Target, the chemotaxis protein CheW from Saccharospirillaceae: MAKQLSTQAATAQPTLLPTLLLPMQASQLLVPNVAMAELVAHQLPQRPAQSLPEWIQGFVQWRGESVPLVLYENYLGKRRGAESNDLRIAIMNSISDQYKGRFYGILIQGIPRMQKITEEELVTLAGVPSSGTLFEVDTPLGPADLPDLEALEAALGQALP

Starting minibinder: MSEEEEIRRKRLEILRKIYSAAKAIMEKEAGEEKAEELREAVERDDDEAIDAFFERLYEKYPGLAGGLGPDAFRRNLEEVFEALYGIKVRRRR

Predicted complex (target, then binder):
Amino acid sequence: MAKQLSTQAATAQPTLLPTLLLPMQASQLLVPNVAMAELVAHQLPQRPAQSLPEWIQGFVQWRGESVPLVLYENYLGKRRGAESNDLRIAIMNSISDQYKGRFYGILIQGIPRMQKITEEELVTLAGVPSSGTLFEVDTPLGPADLPDLEALEAALGQALP
Amino acid sequence: MSEEEEIRRKRLEILRKIYSAAKAIMEKEAGEEKAEELREAVERDDDEAIDAFFERLYEKYPGLAGGLGPDAFRRNLEEVFEALYGIKVRRRR
């Protein structure tokens, strides 16, 4: 096989991965920039006649597609409080094949903040992360949860066969 | 394991998860074949090929382009290609 990242790449400087902090009601989610396909204005979702779990609020239209809208706090089993004045939908790229759609929405409470992150800037928070969260981390822009997006997508796949 | 070693181990786990998620998305939309295409253009210092690469990516892959203008899209993807594949798109002239 041809060398990928040849000797030159092996000595390449550490790189900063661009990330987004998605504002949630009581926390923020840390995701890579490419995980969000588009930030769009809030749209009242349509609920089909079929039964959906409470954490799937319904479907929104995006670029001609019907996209499920996730209430992420409810997905984690948490109650949701009052919405912010600046609701948005983060249209997410799926990272797995367990959910057949390519995209899903997460209801967020404002405009994501961009952050380039390096190894030294991460400090894990003490304790065991709750189910659905891979890590709870401290970042220069505040504490954040690294979501288990594969688990979320598996749950979407089961709810939307 | 010392406290310092454990802290570093957890940091690396976090970084691996973030990078893995980014890579999974890029493999669906651009993949290693596109990364090699960009690498070759960069190694040749072929500004026209680099510009054309990002223009095609912008037009063809809505999951990477959604809502961003072409300049913001390109800046975002240049950083991602560097982080994931070690490809550094240098100064433009």

All structures and binding outcomes described here were computed, not measured.

The first design put leucine in place of Lys10 and phenylalanine in place of Glu13, both in the binder's first helix. Lys10 had grazed target Thr124 and Phe135, while Glu13 rested against Phe135. Binding was evaluated for the pair, which was predicted to hurt it severely. No reliable bound arrangement emerged, so the contacts offered no explanation, and the starting sequence remained the incumbent.

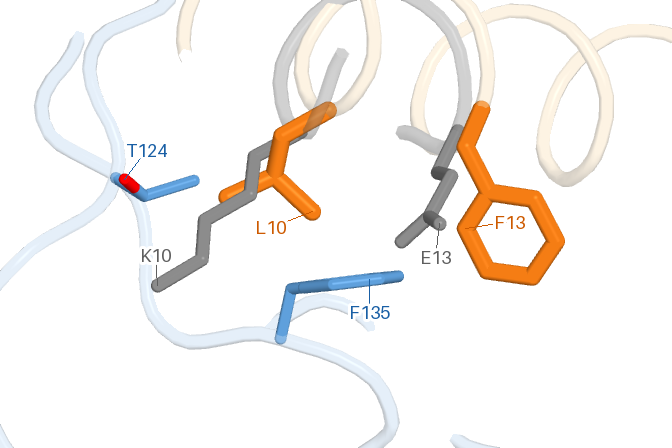
Leucine and phenylalanine (new, orange) in place of Lys10 and Glu13 (old, gray), beside target Thr124 and Phe135 (blue). In every panel, a dashed line is a polar contact in that particular model; the description keeps to bonds found in a majority of the models.

In the same helix, arginine in place of Glu13 was combined with histidine in place of Ile25. Glu13 had touched target Phe135, and Ile25 had nestled among target Val34, Ala35, Asn93 and Ile95. The substitutions sharply reduced predicted affinity. The binder could not be placed with confidence. A polar ring may suit the largely aliphatic site of Ile25 poorly, although neither mutation was tested alone.

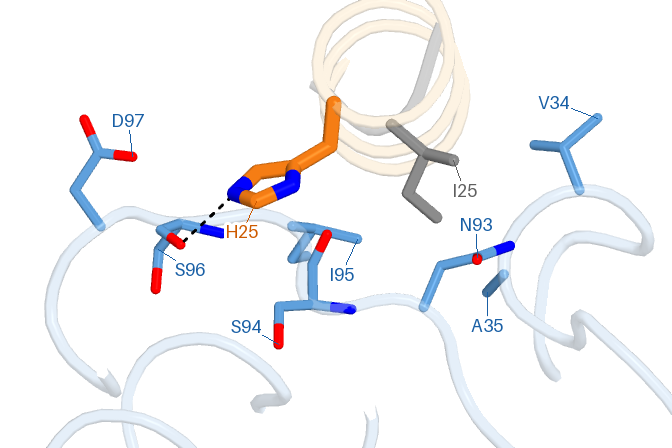
Histidine in place of Ile25, among target Val34, Ala35, Asn93 and Ile95.

Next came glutamate in place of Met26 and tyrosine in place of Arg39. Met26, in the first helix, had brushed target Val34, whereas Arg39, in the second, had no lasting partner on CheW. The modelled interaction suffered greatly. No dependable complex was found, possibly because a charge near valine was unfavorable or because the binder's own packing was disturbed.

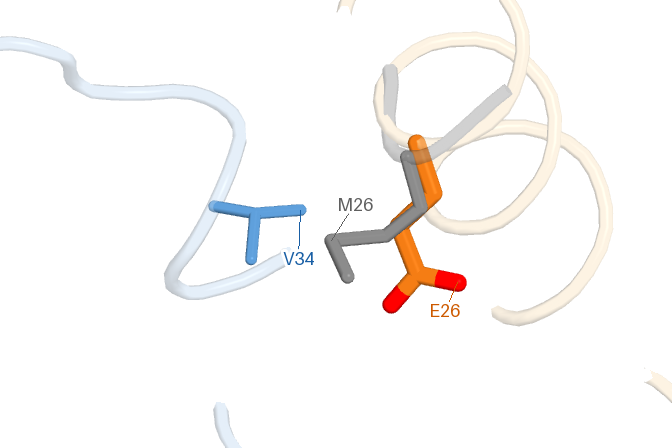
Glutamate in place of Met26, near target Val34.

Threonine in place of Ile18 altered a first-helix residue that lay against target Leu30, Pro32 and Leu146. When binding was evaluated, this single mutation was predicted to hurt it badly. The binder's position became uncertain, which suggested that this hydrophobic patch needed more nonpolar surface than the smaller, hydroxyl-bearing threonine supplied.

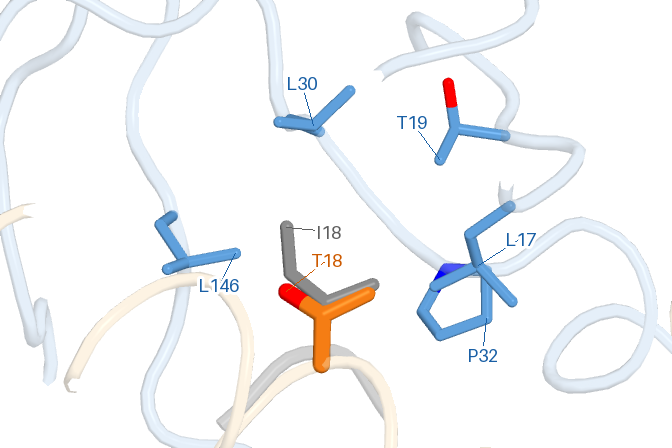
Threonine in place of Ile18, facing target Leu30, Pro32 and Leu146.

Another design carried leucine in place of Ala22, in the first helix, and glutamine in place of Ala83, in the fourth. Both alanines had touched target Leu17, and Ala22 also met target Pro32. The substitutions greatly reduced computed affinity. No convincing docking remained, perhaps because one or both sites lacked room for a longer side chain.

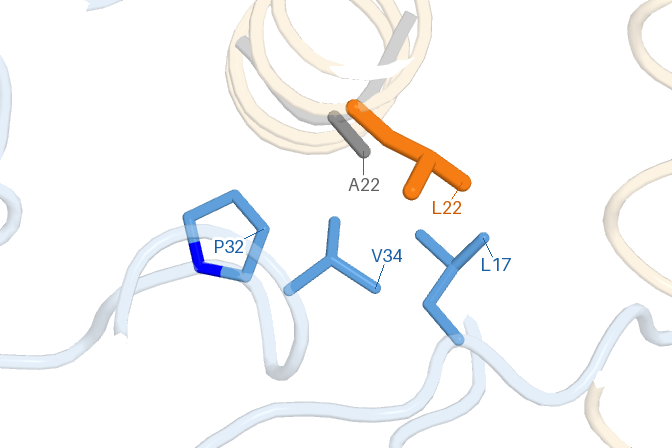
Leucine in place of Ala22, beside target Leu17, Pro32 and Val34.

Glutamate in place of Lys28 was paired with lysine in place of Gly67. Lys28, late in the first helix, had hydrogen-bonded to target Ser94 and Ser96, and the loop residue Gly67 had skimmed target Glu38. The predicted interaction suffered heavily. The bound geometry was unresolved, but a carboxylate cannot replace lysine as a hydrogen-bond donor, which may have contributed.

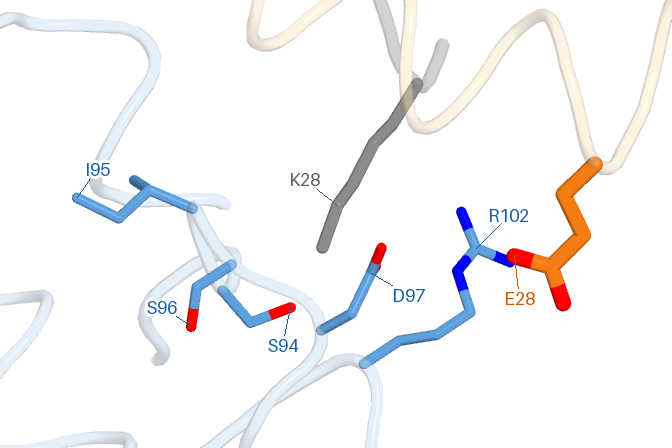
Glutamate in place of Lys28, overlaid on the earlier design's pose near target Ser94, Ser96 and Asp97.

Glutamate was then put in place of Ala83, the fourth-helix neighbor of target Leu17. Binding was computed for this mutation, which hurt it greatly. The glutamate lay against target Thr15 instead. Binder Asn76 gained contact with target Pro18, but binder Tyr19, Gly63 and Gly66 lost their hydrogen bonds to target Thr15, Asn93 and Ala37, respectively. Such scattered losses suggested that the larger side chain had shifted the whole binder.

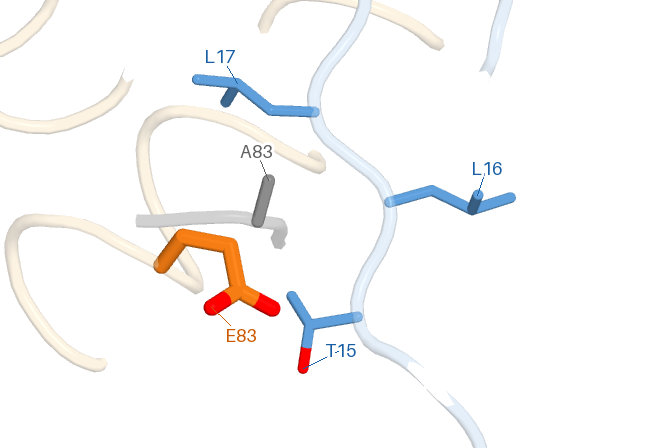
Glutamate in place of Ala83, alongside target Thr15, Leu16 and Leu17.

Methionine in place of Ile14 accompanied leucine in place of Ala83. Ile14, in the first helix, had fitted against target Leu122, Phe135 and Val137, and Ala83 against target Leu17. The substitutions reduced expected affinity by a wide margin. No trustworthy complex resulted. Crowding at position 83 would fit all three replacements tried there, though the loss of isoleucine's branched shape could also have mattered.

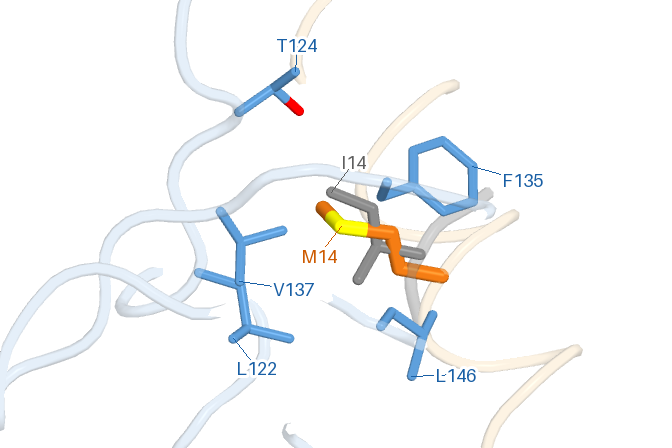
Methionine in place of Ile14, among target Leu122, Phe135 and Val137.

Glutamine in place of Gly63 added a side chain to a loop residue whose backbone hydrogen-bonded to target Asn93. The modelled interaction benefited, and this design became the incumbent. Gln63 kept that bond and also lay against target Phe103, while binder Lys28 lost its bond to the backbone of target Ser94. Covering the aromatic ring, which glycine could hardly reach, probably accounted for the gain.

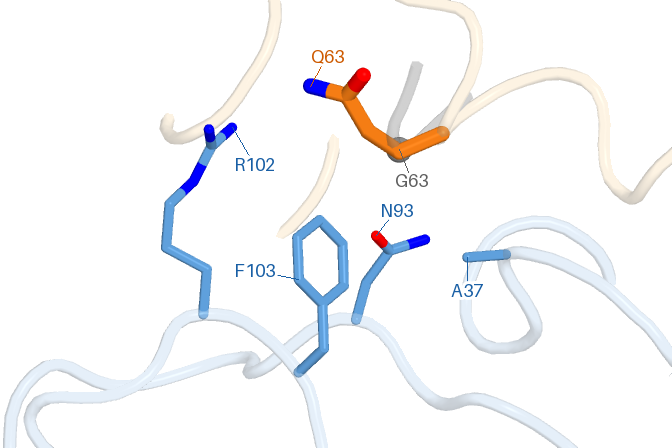
Glutamine in place of Gly63, near target Asn93 and Phe103.

Alanine in place of Leu15 shortened a first-helix side chain that had leaned on target Glu119 and Leu122. Binding was evaluated for the mutation, which was predicted to hurt it. Ala15 made no persistent contact, and binder Arg8, Arg11 and Ile18 lost interactions with target Glu119, Leu122 and Leu30, respectively. The leucine's bulk apparently helped to seat this stretch of helix.

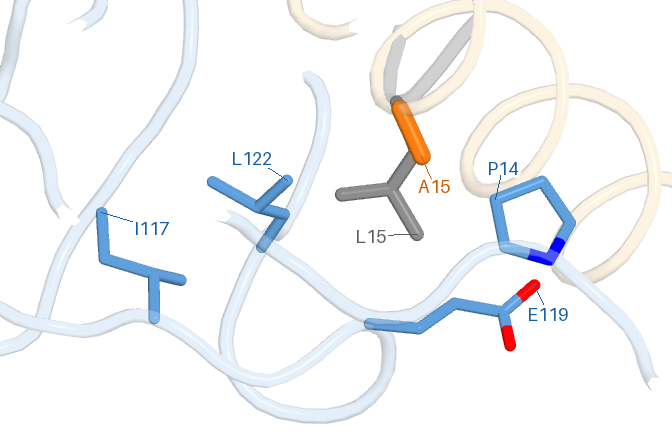
Alanine in place of Leu15, opposite target Glu119 and Leu122.

Proline in place of Lys23 was tried with glutamate in place of Lys28. Lys23 had no stable target contact, whereas Lys28 now bonded to the backbone of target Ser96 and formed a salt bridge with target Asp97. The substitutions steeply reduced predicted affinity. The binder found no well-defined position. Proline could have disrupted the first helix, and glutamate could have been repelled by Asp97.

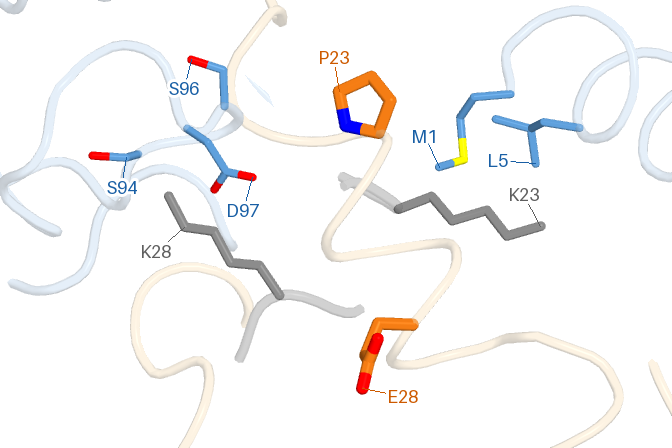
Glutamate and proline in place of Lys28 and Lys23, overlaid on the earlier design's pose, with target Ser94, Ser96 and Asp97.

The first helix next received alanine in place of Leu12 and leucine in place of Ile18. Leu12 had touched target Glu119, and Ile18 target Leu30, Pro32 and Leu146. The computed interaction benefited, and both mutations joined the incumbent. Leu18 kept isoleucine's partners and added target Val31. Ala12 made no regular contact, and the new model lacked binder Arg8's salt bridge to target Glu119 and binder Arg11's packing against target Leu122. Leucine's shape may have filled the patch better, but its effect was not isolated.

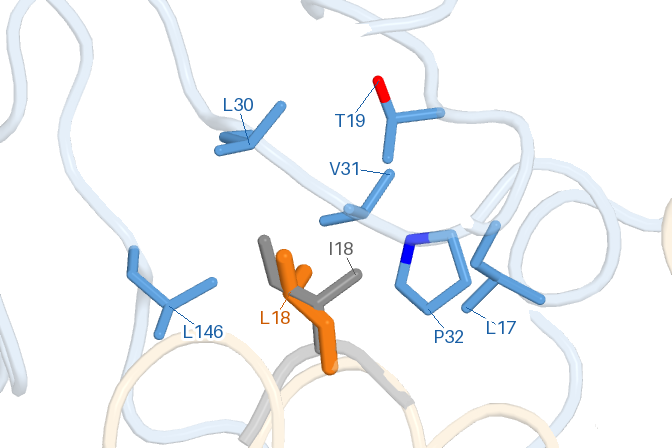
Leucine in place of Ile18, against target Leu30, Val31, Pro32 and Leu146.

Serine in place of Ile25 came with phenylalanine in place of Gln63. Ile25 had contacted target Val34, Ala35, Asn93 and Ile95, and Gln63 target Asn93 and Phe103. Binding was modelled for the pair, which hurt it severely. Ser25 retained only Val34, which binder Met26 now also engaged, and Phe63 moved to target Ala37, Trp62 and Arg63. An underfilled hydrophobic site, a displaced loop or both could have been responsible.

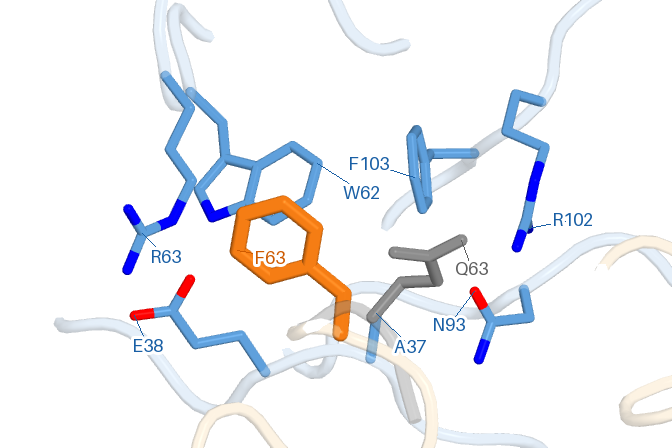
Phenylalanine in place of Gln63, with target Ala37, Trp62, Arg63, Asn93 and Phe103.

Leucine in place of Ala12 and glycine in place of Gln63 restored two starting residues. Ala12 had lacked a consistent partner, while Gln63 engaged target Asn93 and Phe103. The substitutions reduced predicted affinity. Leu12 only grazed target Glu119, and Gly63 scarcely reached target Ala37, Asn93 and Phe103. This agreed with the earlier benefit of glutamine alone, leaving the role of position 12 unsettled.

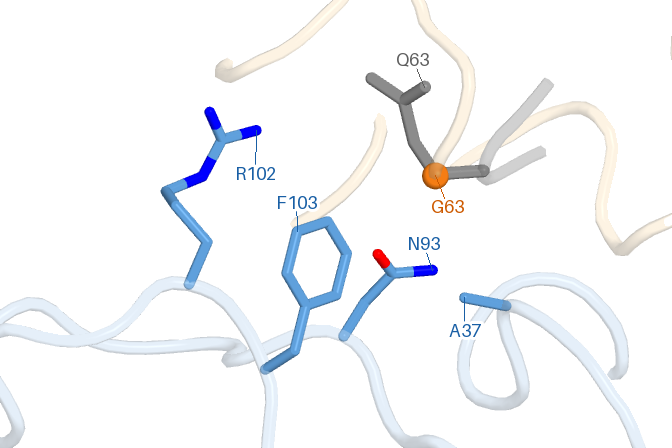
Glycine in place of Gln63, near target Ala37, Asn93 and Phe103.

In the fourth helix, glutamate in place of Arg75 was combined with leucine in place of Glu79. Arg75 had no sustained target contact, while Glu79 touched target Pro18 and formed a salt bridge with target Lys116. The predicted interaction benefited, and both mutations were carried forward. Leu79 rested on Pro18 and Lys116, Glu75 had no steady partner, and binder Val80 lost contact with target Val34. Nonpolar packing may have outweighed the salt bridge, or removing a positive charge near Lys116 may have helped.

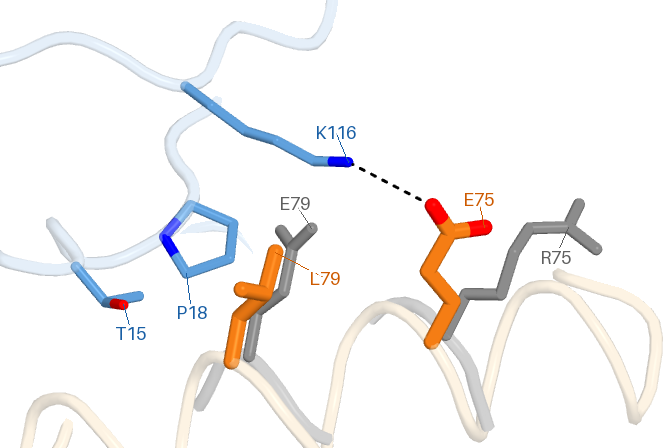
Leucine and glutamate in place of Glu79 and Arg75, near target Pro18 and Lys116.

Glutamate in place of Lys17 and leucine in place of Tyr19 changed first-helix residues that had touched target Leu134 and Leu17, respectively. Binding was evaluated for the pair, which was predicted to help it, and the design became the incumbent. Both contacts persisted, and Glu17 also reached target Leu146. Binder Ala12, Asn76 and Leu79 gained interactions with target Glu119, Pro18 and Leu16, while binder Arg11, Leu15 and Leu18 lost ones with target Glu120, Leu122 and Pro32. The binder seemed to have resettled, and neither mutation could be credited alone.

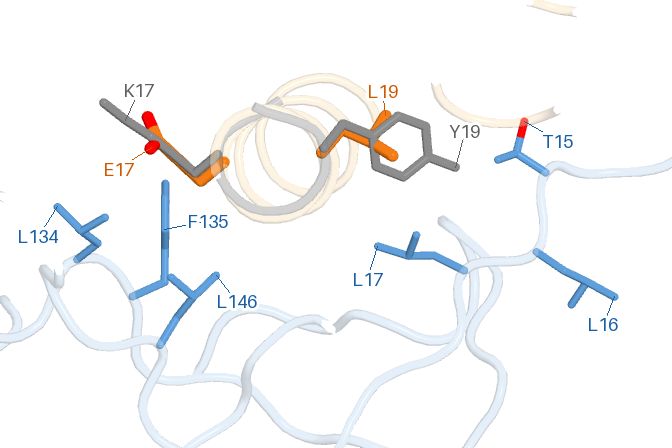
Glutamate and leucine in place of Lys17 and Tyr19, with target Leu17, Leu134 and Leu146.

Glycine in place of Ala12 was paired with arginine in place of Gln63. The Ala12 backbone had hydrogen-bonded to target Glu119, and Gln63 had engaged target Asn93 and Phe103. The substitutions greatly reduced modelled affinity. Yet both backbone bonds survived, the new arginine touched target Ala37, Trp62 and Phe103, and binder Ala21 gained target Ile95, so the contacts did not readily explain the loss. Glycine may have loosened the helix, or the arginine may have been repelled by the target's own Arg63.

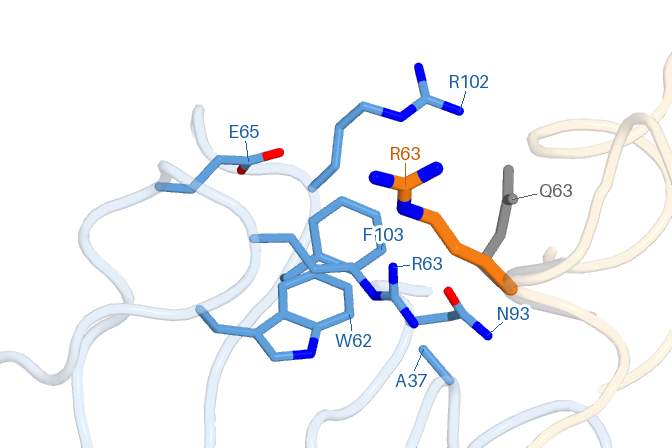
Arginine in place of Gln63, among target Ala37, Trp62, Arg63, Asn93 and Phe103.

The best design overall carried Ala12, Glu17, Leu18, Leu19, Gln63, Glu75 and Leu79, had a confidently modelled interface, and was predicted to bind far better than the start: MSEEEEIRRKRAEILRELLSAAKAIMEKEAGEEKAEELREAVERDDDEAIDAFFERLYEKYPQLAGGLGPDAFRENLELVFEALYGIKVRRRR

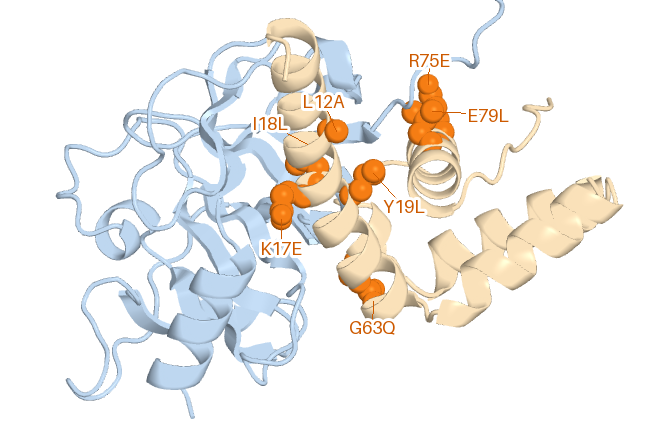
The whole complex, with the target pale blue, the binder pale orange and the mutated side chains as orange spheres.

The predictions favored a binder whose first helix laid aliphatic side chains across CheW: Ile14 on target Leu122, Phe135 and Val137, Leu15 on target Glu119, Leu18 on target Leu30, Val31 and Leu146, and Ile25 on target Val34, Ala35 and Ile95. Single mutations supported nonpolar bulk at binder positions 15 and 18, and glutamine at 63, beside target Asn93 and Phe103. Paired mutations supported Leu19 and Leu79, against target Leu17 and Pro18, together with Glu17 and Glu75. In the best design, binder Lys28 hydrogen-bonded to target Ser94 and Ser96, and binder Glu29 and Glu75 formed salt bridges with target Arg102 and Lys116.

The predictions disfavored alanine at binder position 15, threonine at 18 and glutamate at 83. On the less certain evidence of paired mutations, they also argued against enlarging Ala22 or Ala83, polar residues at 25, a negative charge at 28, phenylalanine or arginine at 63, and proline or glycine within the first helix.